# A minibinder at the helix and loop surface of a DUF1569 protein

A tryptophan on one of the target's helices marked the binding site, beside a long loop rich in proline and valine. The target was a DUF1569 domain-containing protein from Mucilaginibacter, possibly represented by a single domain, and the binder had 67 residues. All structures and binding changes described here came from computational prediction, and none was measured.

Target sequence: MLAVDVTDIDGVQQWLKKLTPVSLPLWGNMTAQQMVEHMINEVQYTNGVKTPIDIGLPPDFKEQKKLWVYTDEPIPRNVVLGQLPDKYTYPNLETAKWQLLVEIENFHQHHNVNPGIEILHGGFGMMTYNEWIKWHNKHFTHHFKQFGLIE

Starting binder sequence: MKINPNATPKENLFLLRMMGFDMPYFKSIDDKIEVAKILVEKYKDKNKLLHEYAKKVLKKLEEHKRQ

Modelled complex:
Amino acid sequence: MLAVDVTDIDGVQQWLKKLTPVSLPLWGNMTAQQMVEHMINEVQYTNGVKTPIDIGLPPDFKEQKKLWVYTDEPIPRNVVLGQLPDKYTYPNLETAKWQLLVEIENFHQHHNVNPGIEILHGGFGMMTYNEWIKWHNKHFTHHFKQFGLIE
Amino acid sequence: MKINPNATPKENLFLLRMMGFDMPYFKSIDDKIEVAKILVEKYKDKNKLLHEYAKKVLKKLEEHKRQ
């Protein structure tokens, strides 16, 4: 099965080329730019730009990490949909796509400059660089499938 | 705030553990608090682990809002 590899920036860029401002999701109600800005936000928690709210870890966080980071279990599609943001952070989709690629490069650079740093995931606990790559790969694959970028 | 009424406990646990991040479906901490309250009630007397975790998340969100 095809999957995103965030260590292959050129591959990520090639898949993003298929995404247009009028691309519709196969499930959920995100716009294309809302999806890209969501991915920017998620990567920013792993490259030094943002710090999450401390919500405490579930008692079974180690088992949850093993399940979600170390297996092929897909991210659920039936999570709460709520209300999506009314406003975009970036002026257009192409700007958001370029910013996403920058954020991914900054994620790799952050860990290259700080070898051995671990960053907290609220559900899985402290995660290594390689564990974050696995999680980002799964999360990117989920949303790229959502928009038909990967079959 | 709407939640998926057919979401499984596994799916709702996934949702709760993501509440430390900005999420596309939660514009504010009040949205997160509302959902956490719904999940506390949903799992009361039905799923002890998820009920206790939802309460923990709710308490943390409320503490954060007061800062």

In the starting model, the binder's first helix lay against the target's W68 and residues 75 to 80. The central loop that followed reached target H38 and Y45, while the third helix ran along target residues 53 to 58. Each variant was made from, and compared with, the best design so far, called the parent sequence. All changes were in the binder.

## The binder's loops and their neighbouring helices

The first variant combined I3V with K27D. I3 had grazed target V80, and K27 had formed a salt bridge with target D86. Predicted affinity stayed about the same, and the parent sequence was kept. V3 had no steady contact and D27 only brushed target P85, which suggested that the salt bridge was dispensable.

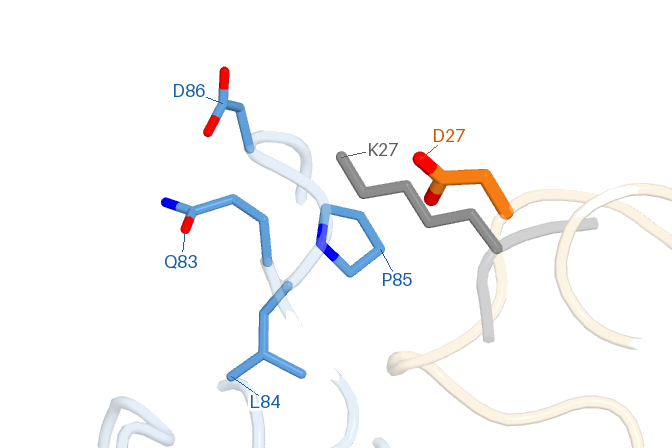
K27D beside target Q83, L84, P85 and D86, with the old side chain in gray, the new one in orange and target residues in blue. Throughout, dashed lines are the polar contacts of just the one model drawn; the text follows the consensus of the predictions, so the two can differ.

A7P altered a loop residue with no steady target contact, while K27V again removed the partner of target D86. With these changes, the binder was expected to lose affinity. No reliable pose emerged, and neither was retained. Since aspartate had been tolerated at 27, the lost salt bridge seemed an insufficient explanation; proline or valine may have constrained a loop unfavourably.

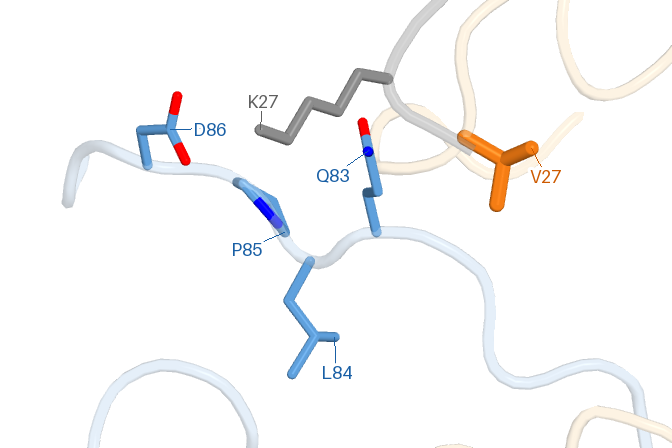
K27V, laid onto the earlier design's pose, near target Q83, L84, P85 and D86.

In the third helix, K56R was paired with V57E. K56 had rested on target G56 and hydrogen-bonded to the backbone of target L57, while V57 had skimmed target I55. The variant showed poorer predicted binding and was dropped. It could not be placed with confidence, although a new charge beside the target's isoleucine was one possible cost.

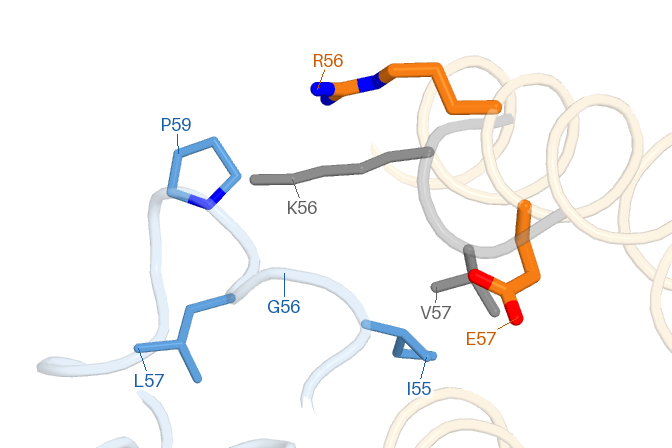
K56R and V57E beside target I55, G56, L57 and P59.

I3A and L16N replaced residues in marginal contact with target V80 and I55, respectively. The model estimated that the pair diminished binding, so the parent sequence stood. The pose was uncertain, and such light contacts did not explain the loss. Asparagine, a poor helix former, may have unsettled the first helix.

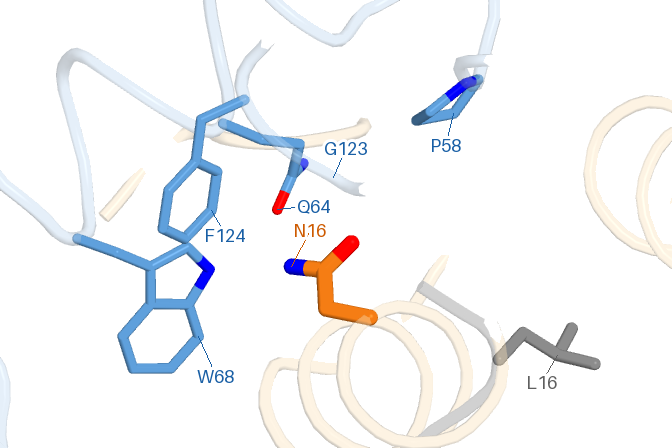
L16N, laid onto the earlier design's pose, near target P58, Q64, W68, G123 and F124.

F21A and Y25G removed both rings of those central loop residues. F21 had packed against target Y45, P52 and H121; Y25 had covered target L81, G82 and L84 and shared a backbone hydrogen bond with Q83. Predicted affinity was roughly unchanged, and the variant was not adopted. Both small residues made only glancing contact. However, binder R17 gained a salt bridge to target D60 and binder M18 reached target H121, possibly compensating.

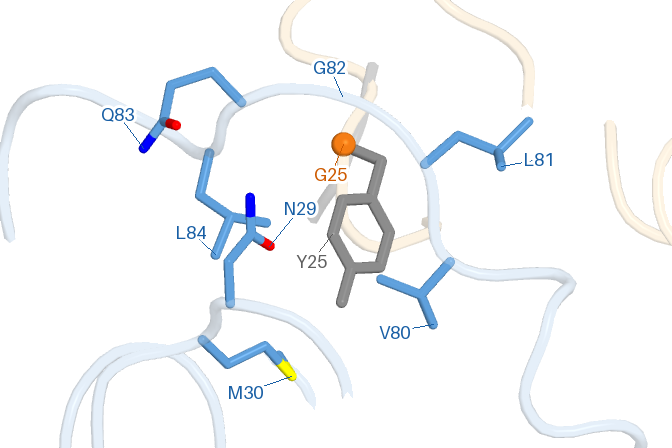
Y25G beside target N29, M30 and residues V80 to L84.

D22Q and P24A fell in the same loop. D22 had hydrogen-bonded to target N41 and Y45 and paired with K50, while P24 had sat against target M30 and H38. Affinity was expected to hold about steady, leaving the parent sequence in place. Q22 lay against target Y45 and A24 still met H38. Binder R17 and M18 made the same gains as before, perhaps offsetting the lost polar bonds.

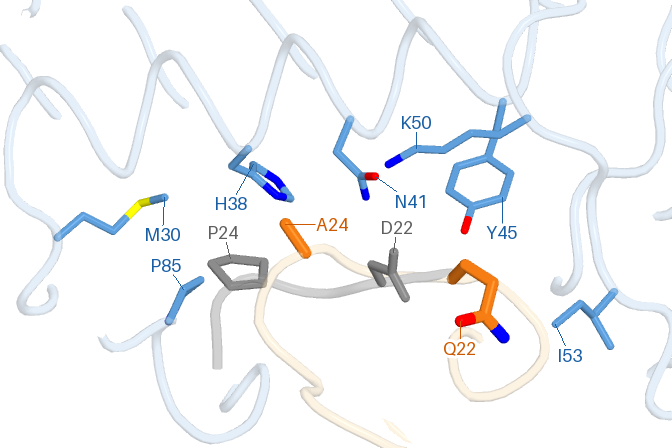
D22Q and P24A among target M30, H38, N41, Y45 and K50.

## The first helix and its flanking loops

L15Q replaced a leucine lying on target V79 and V80, and K32R a second-helix lysine that grazed target I53. The variant showed essentially unchanged predicted binding and was set aside. Q15 kept both valine contacts and hydrogen-bonded to the V80 backbone, while R32 had no steady partner. The pose shifted and binder G20 lost its backbone bond to target I53, so gains and losses may have cancelled.

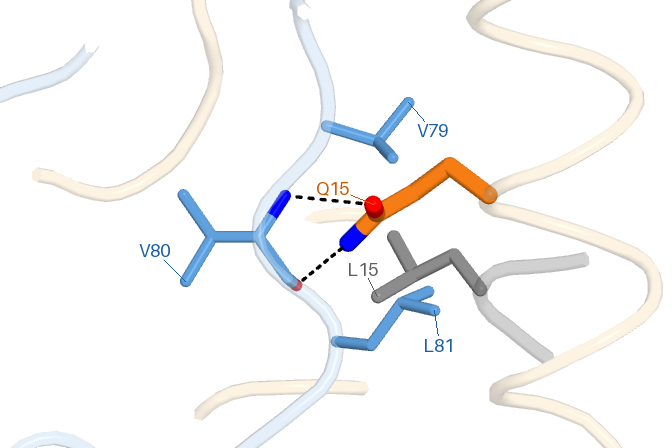
L15Q beside target V79, V80 and L81.

L16Y and F26H changed residues that had only brushed target I55 and Q83, respectively. The model estimated weaker binding, and both were discarded. No dependable pose was available to explain this. The original hydrophobic side chains may have mattered more to the binder's own fold than to its contacts.

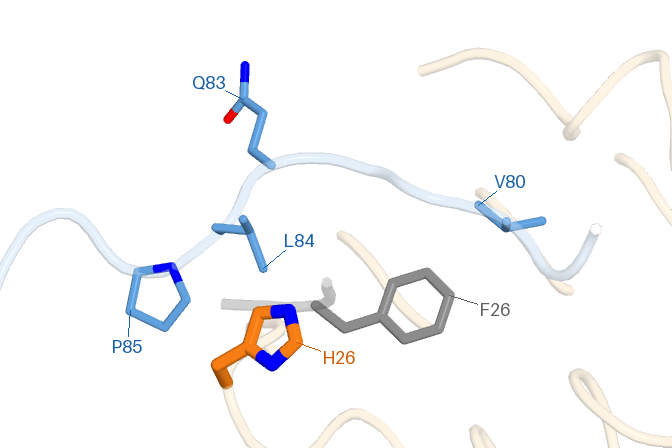
F26H, laid onto the earlier design's pose, near target V80, Q83, L84 and P85.

L13R was combined with F14Y. L13 had lightly touched target D60 and Q64, whereas F14 had nestled among target W68, I75, P76, V79 and W135. Predicted affinity stayed about level, and the parent sequence was kept. The pose was unreliable, however, so this was weak evidence that the hydrophobic pocket could accept a hydroxyl group.

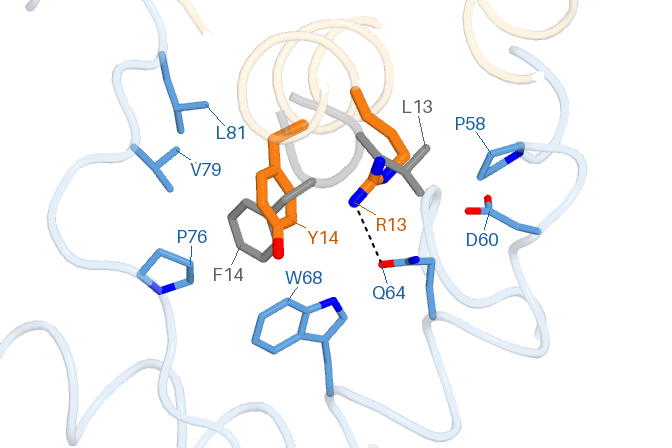
F14Y and L13R near target D60, Q64, W68, P76 and V79.

I3V returned, now with E11M. I3 had skimmed target V80, and E11 had lain against target P76. The binder was expected to gain affinity, and this variant became the parent sequence. M11 touched both P76 and V79 of the target, V3 had no steady contact, and binder K2 gained a backbone hydrogen bond to target L81. Methionine plausibly suited this nonpolar patch better than glutamate and was the likelier contributor, although it was never tested alone.

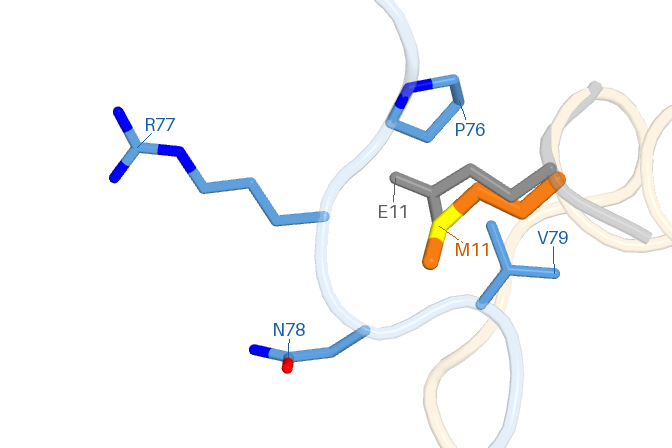
E11M beside target P76, R77, N78 and V79.

L13T and D22L came next. In the new parent sequence, L13 packed on target Q64, and D22 kept its bonds to target N41, Y45 and K50. The variant showed much poorer predicted binding and was rejected without a credible pose. Unlike the tolerated glutamine, leucine at 22 offered no polar group to these neighbours, though threonine might also have weakened the helix.

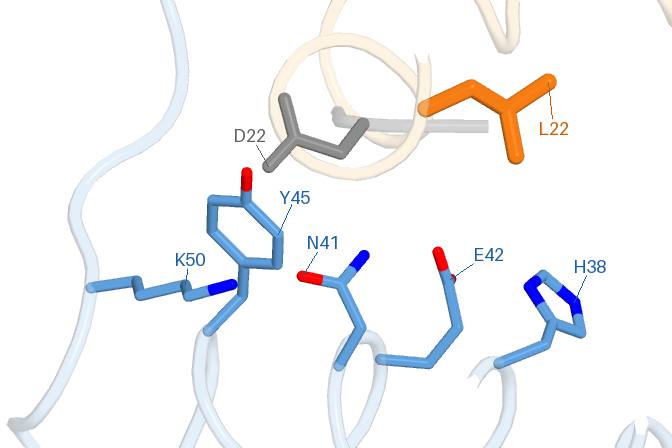
D22L, laid onto the earlier design's pose, near target H38, N41, E42, Y45 and K50.

K2M altered the residue whose backbone bonded to target L81, and P24D the proline against target M30 and H38. The model estimated a large loss of binding, and neither was kept. The binder could not be positioned reliably. As alanine had been tolerated at 24, a charge beside the target's methionine seemed a likelier problem than loss of the ring, but K2M could not be excluded.

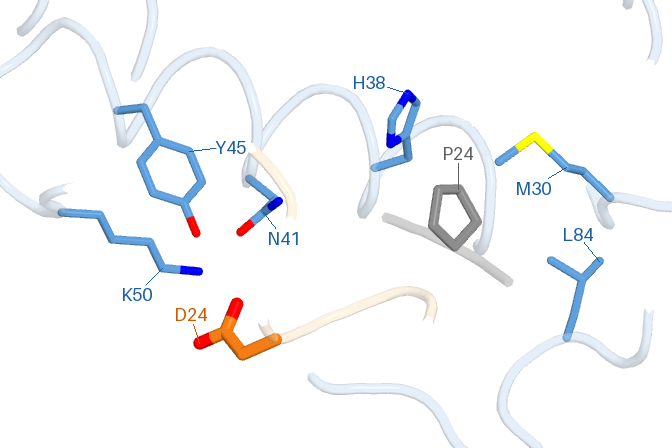
P24D, laid onto the earlier design's pose, near target M30, H38, N41 and L84.

## The third helix and the target's isoleucine loop

P5Y replaced a proline that grazed target L81, and H64V a histidine resting on target I53. Predicted affinity fell sharply, and the parent sequence remained. With no trustworthy pose, the modest original contacts left the size of the loss unexplained.

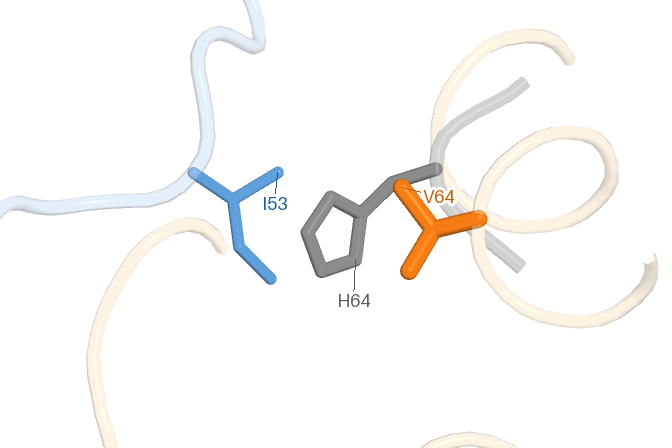
H64V beside target I53.

K56T and H64R changed the lysine that met target G56 and the L57 backbone, and the histidine on target I53. Affinity was expected to fall, so the variant was dropped. R64 still lay on I53, but T56 only brushed target I55 and G56, presumably too short for the backbone bond. Binder F21 and Y25 also lost contacts farther away.

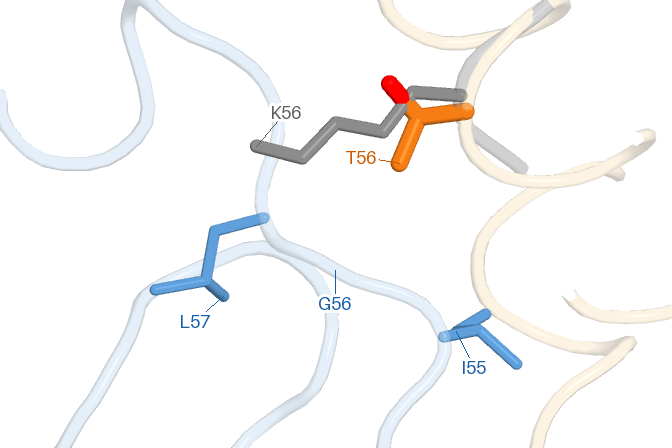
K56T beside target I55, G56 and L57.

## The junction of the first helix and the central loop

L15F and D22Y placed rings where leucine had met target V79 and V80 and aspartate had bonded to target N41, Y45 and K50. The variant showed far poorer predicted binding and was discarded. No convincing pose was found; either bulky ring might have crowded its site.

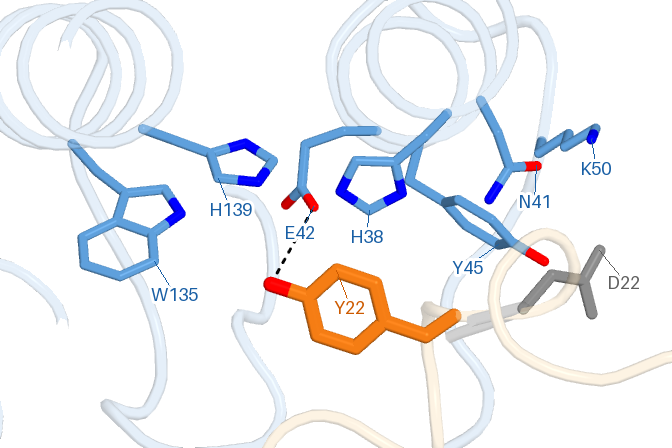
D22Y among target H38, N41, E42, Y45, K50 and W135.

R17I was paired with Y25G. R17 had hydrogen-bonded to target Q64 and lain against W68, G123 and F124; Y25 had bonded to target N29 and covered V80, G82 and L84. The model estimated that the pair greatly boosted binding, and it became the parent sequence. I17 packed on target P58, Q64 and G123, while G25 made only faint contact. Binder M18 reached target W135, and binder F26 met target V80. A compact nonpolar residue at 17 may have let the helix seat better, though its effect was not isolated.

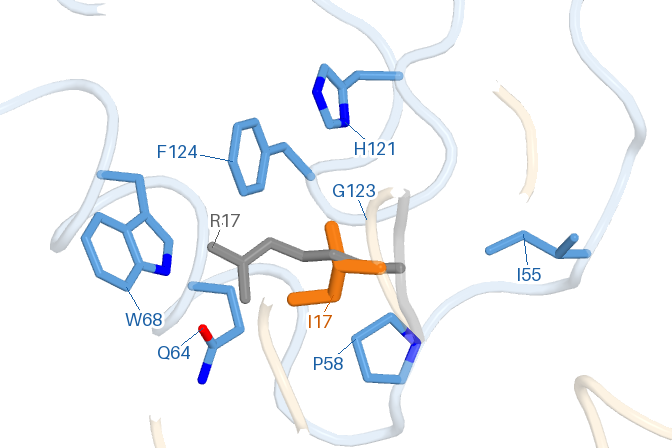
R17I among target P58, Q64, W68, H121, G123 and F124.

F21G removed the ring lying on target Y45, P52 and H121, while G25Y restored tyrosine where glycine had skimmed target V80, G82 and Q83. Predicted affinity rose, and both changes were carried forward. Y25 hydrogen-bonded to target N29 and covered V80, L81, G82 and L84, whereas G21 hardly met the target. Binder I17 gained a backbone bond to target G123 and contact with F124, and binder D22 bonded to target H38. Glycine may have freed the loop to settle while tyrosine anchored it.

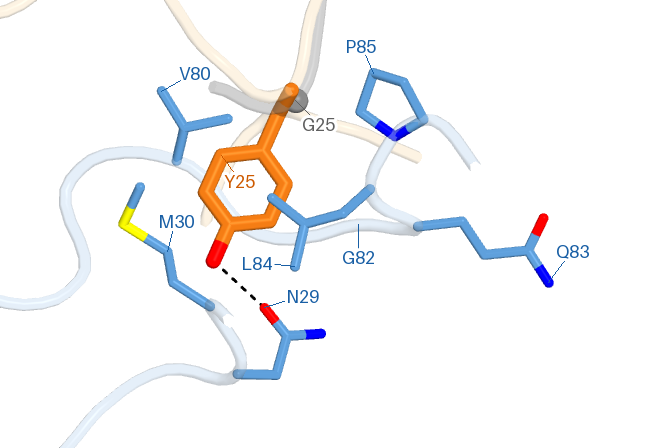
G25Y beside target N29, M30, V80, G82, Q83 and L84.

L15Y enlarged the residue on target V79 and V80, and Y25G again removed the ring spanning target N29 and the loop around G82. The binder was expected to lose affinity, and the parent sequence was retained. Y15 kept both valine contacts, but G25 only grazed the loop, and binder I17 lost its bond to target G123. Since Y25G had earlier appeared in neutral and improved variants, any cost probably depended on context, and Y15 may have contributed.

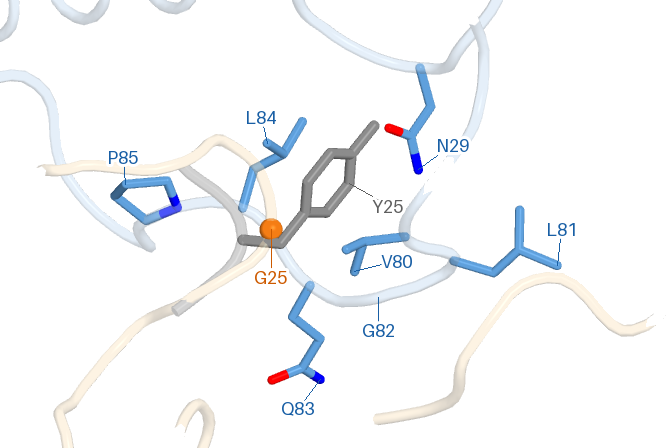
Y25G beside target N29 and residues V80 to P85.

Y25V shortened that same tyrosine, and Y53W replaced one that bonded to the target's G56 backbone and packed along G56, L57 and P58. The variant showed much weaker predicted binding and was not kept. V25 touched only target V80, W53 moved onto target P58 and P59, and binder K10 and I17 lost contacts. Neither replacement had a hydroxyl, so lost hydrogen bonds and poorer fit may both have mattered.

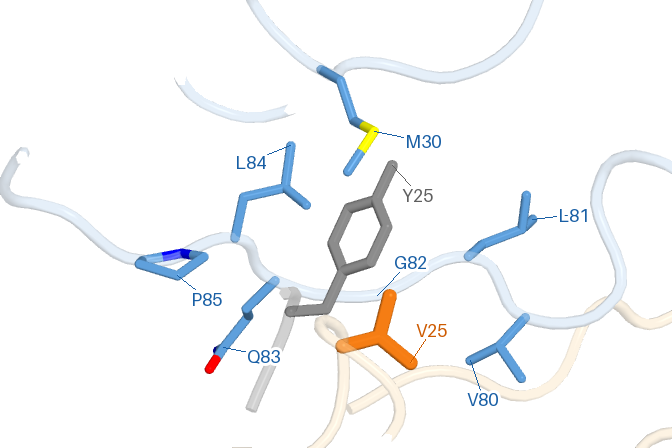
Y25V beside target M30, V80, L81, G82 and L84.

## What the target asked of a binder

The best design carried I3V, E11M, R17I and F21G, with tyrosine restored at 25. Its interface was confidently modelled, and its predicted binding was far better than that of the starting design.

Final binder sequence: MKVNPNATPKMNLFLLIMMGGDMPYFKSIDDKIEVAKILVEKYKDKNKLLHEYAKKVLKKLEEHKRQ

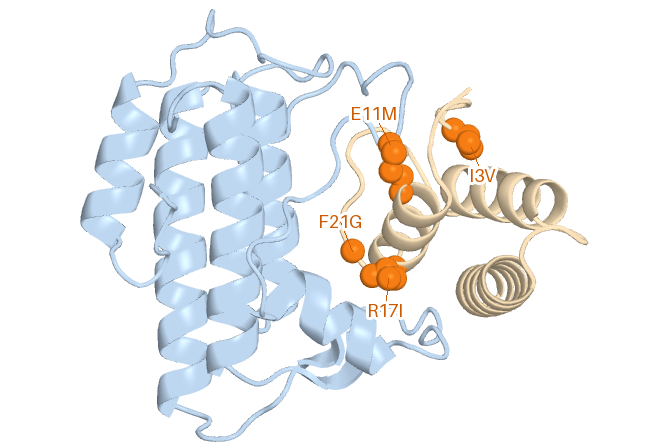
The final complex, with the target in pale blue, the binder in pale orange and side chains that differ from the start as orange spheres.

The predictions favoured a largely nonpolar face on the first helix. Binder F14 sat among target W68, I75, P76 and W135, with M11 on P76 and L15 on V79 and V80. Binder I17 lay between target P58 and F124, and M18 against H121, F124 and W135.

In the central loop, they favoured a polar residue at 22, best supported as aspartate beside target H38 and N41, a small uncharged residue at 24, and glycine at 21 together with tyrosine at 25. On the third helix, they favoured keeping Y53 and the long K56, which bonded to the target's backbone, along with K60 paired with target D54 and H64 on target I53.

Because changes always came in pairs, the cautions were provisional. The predictions disfavoured variants with rings at 15, replacements for L16, leucine or tyrosine at 22, aspartate at 24, valine at 25, or substitutions for the third-helix residues that followed the target's backbone.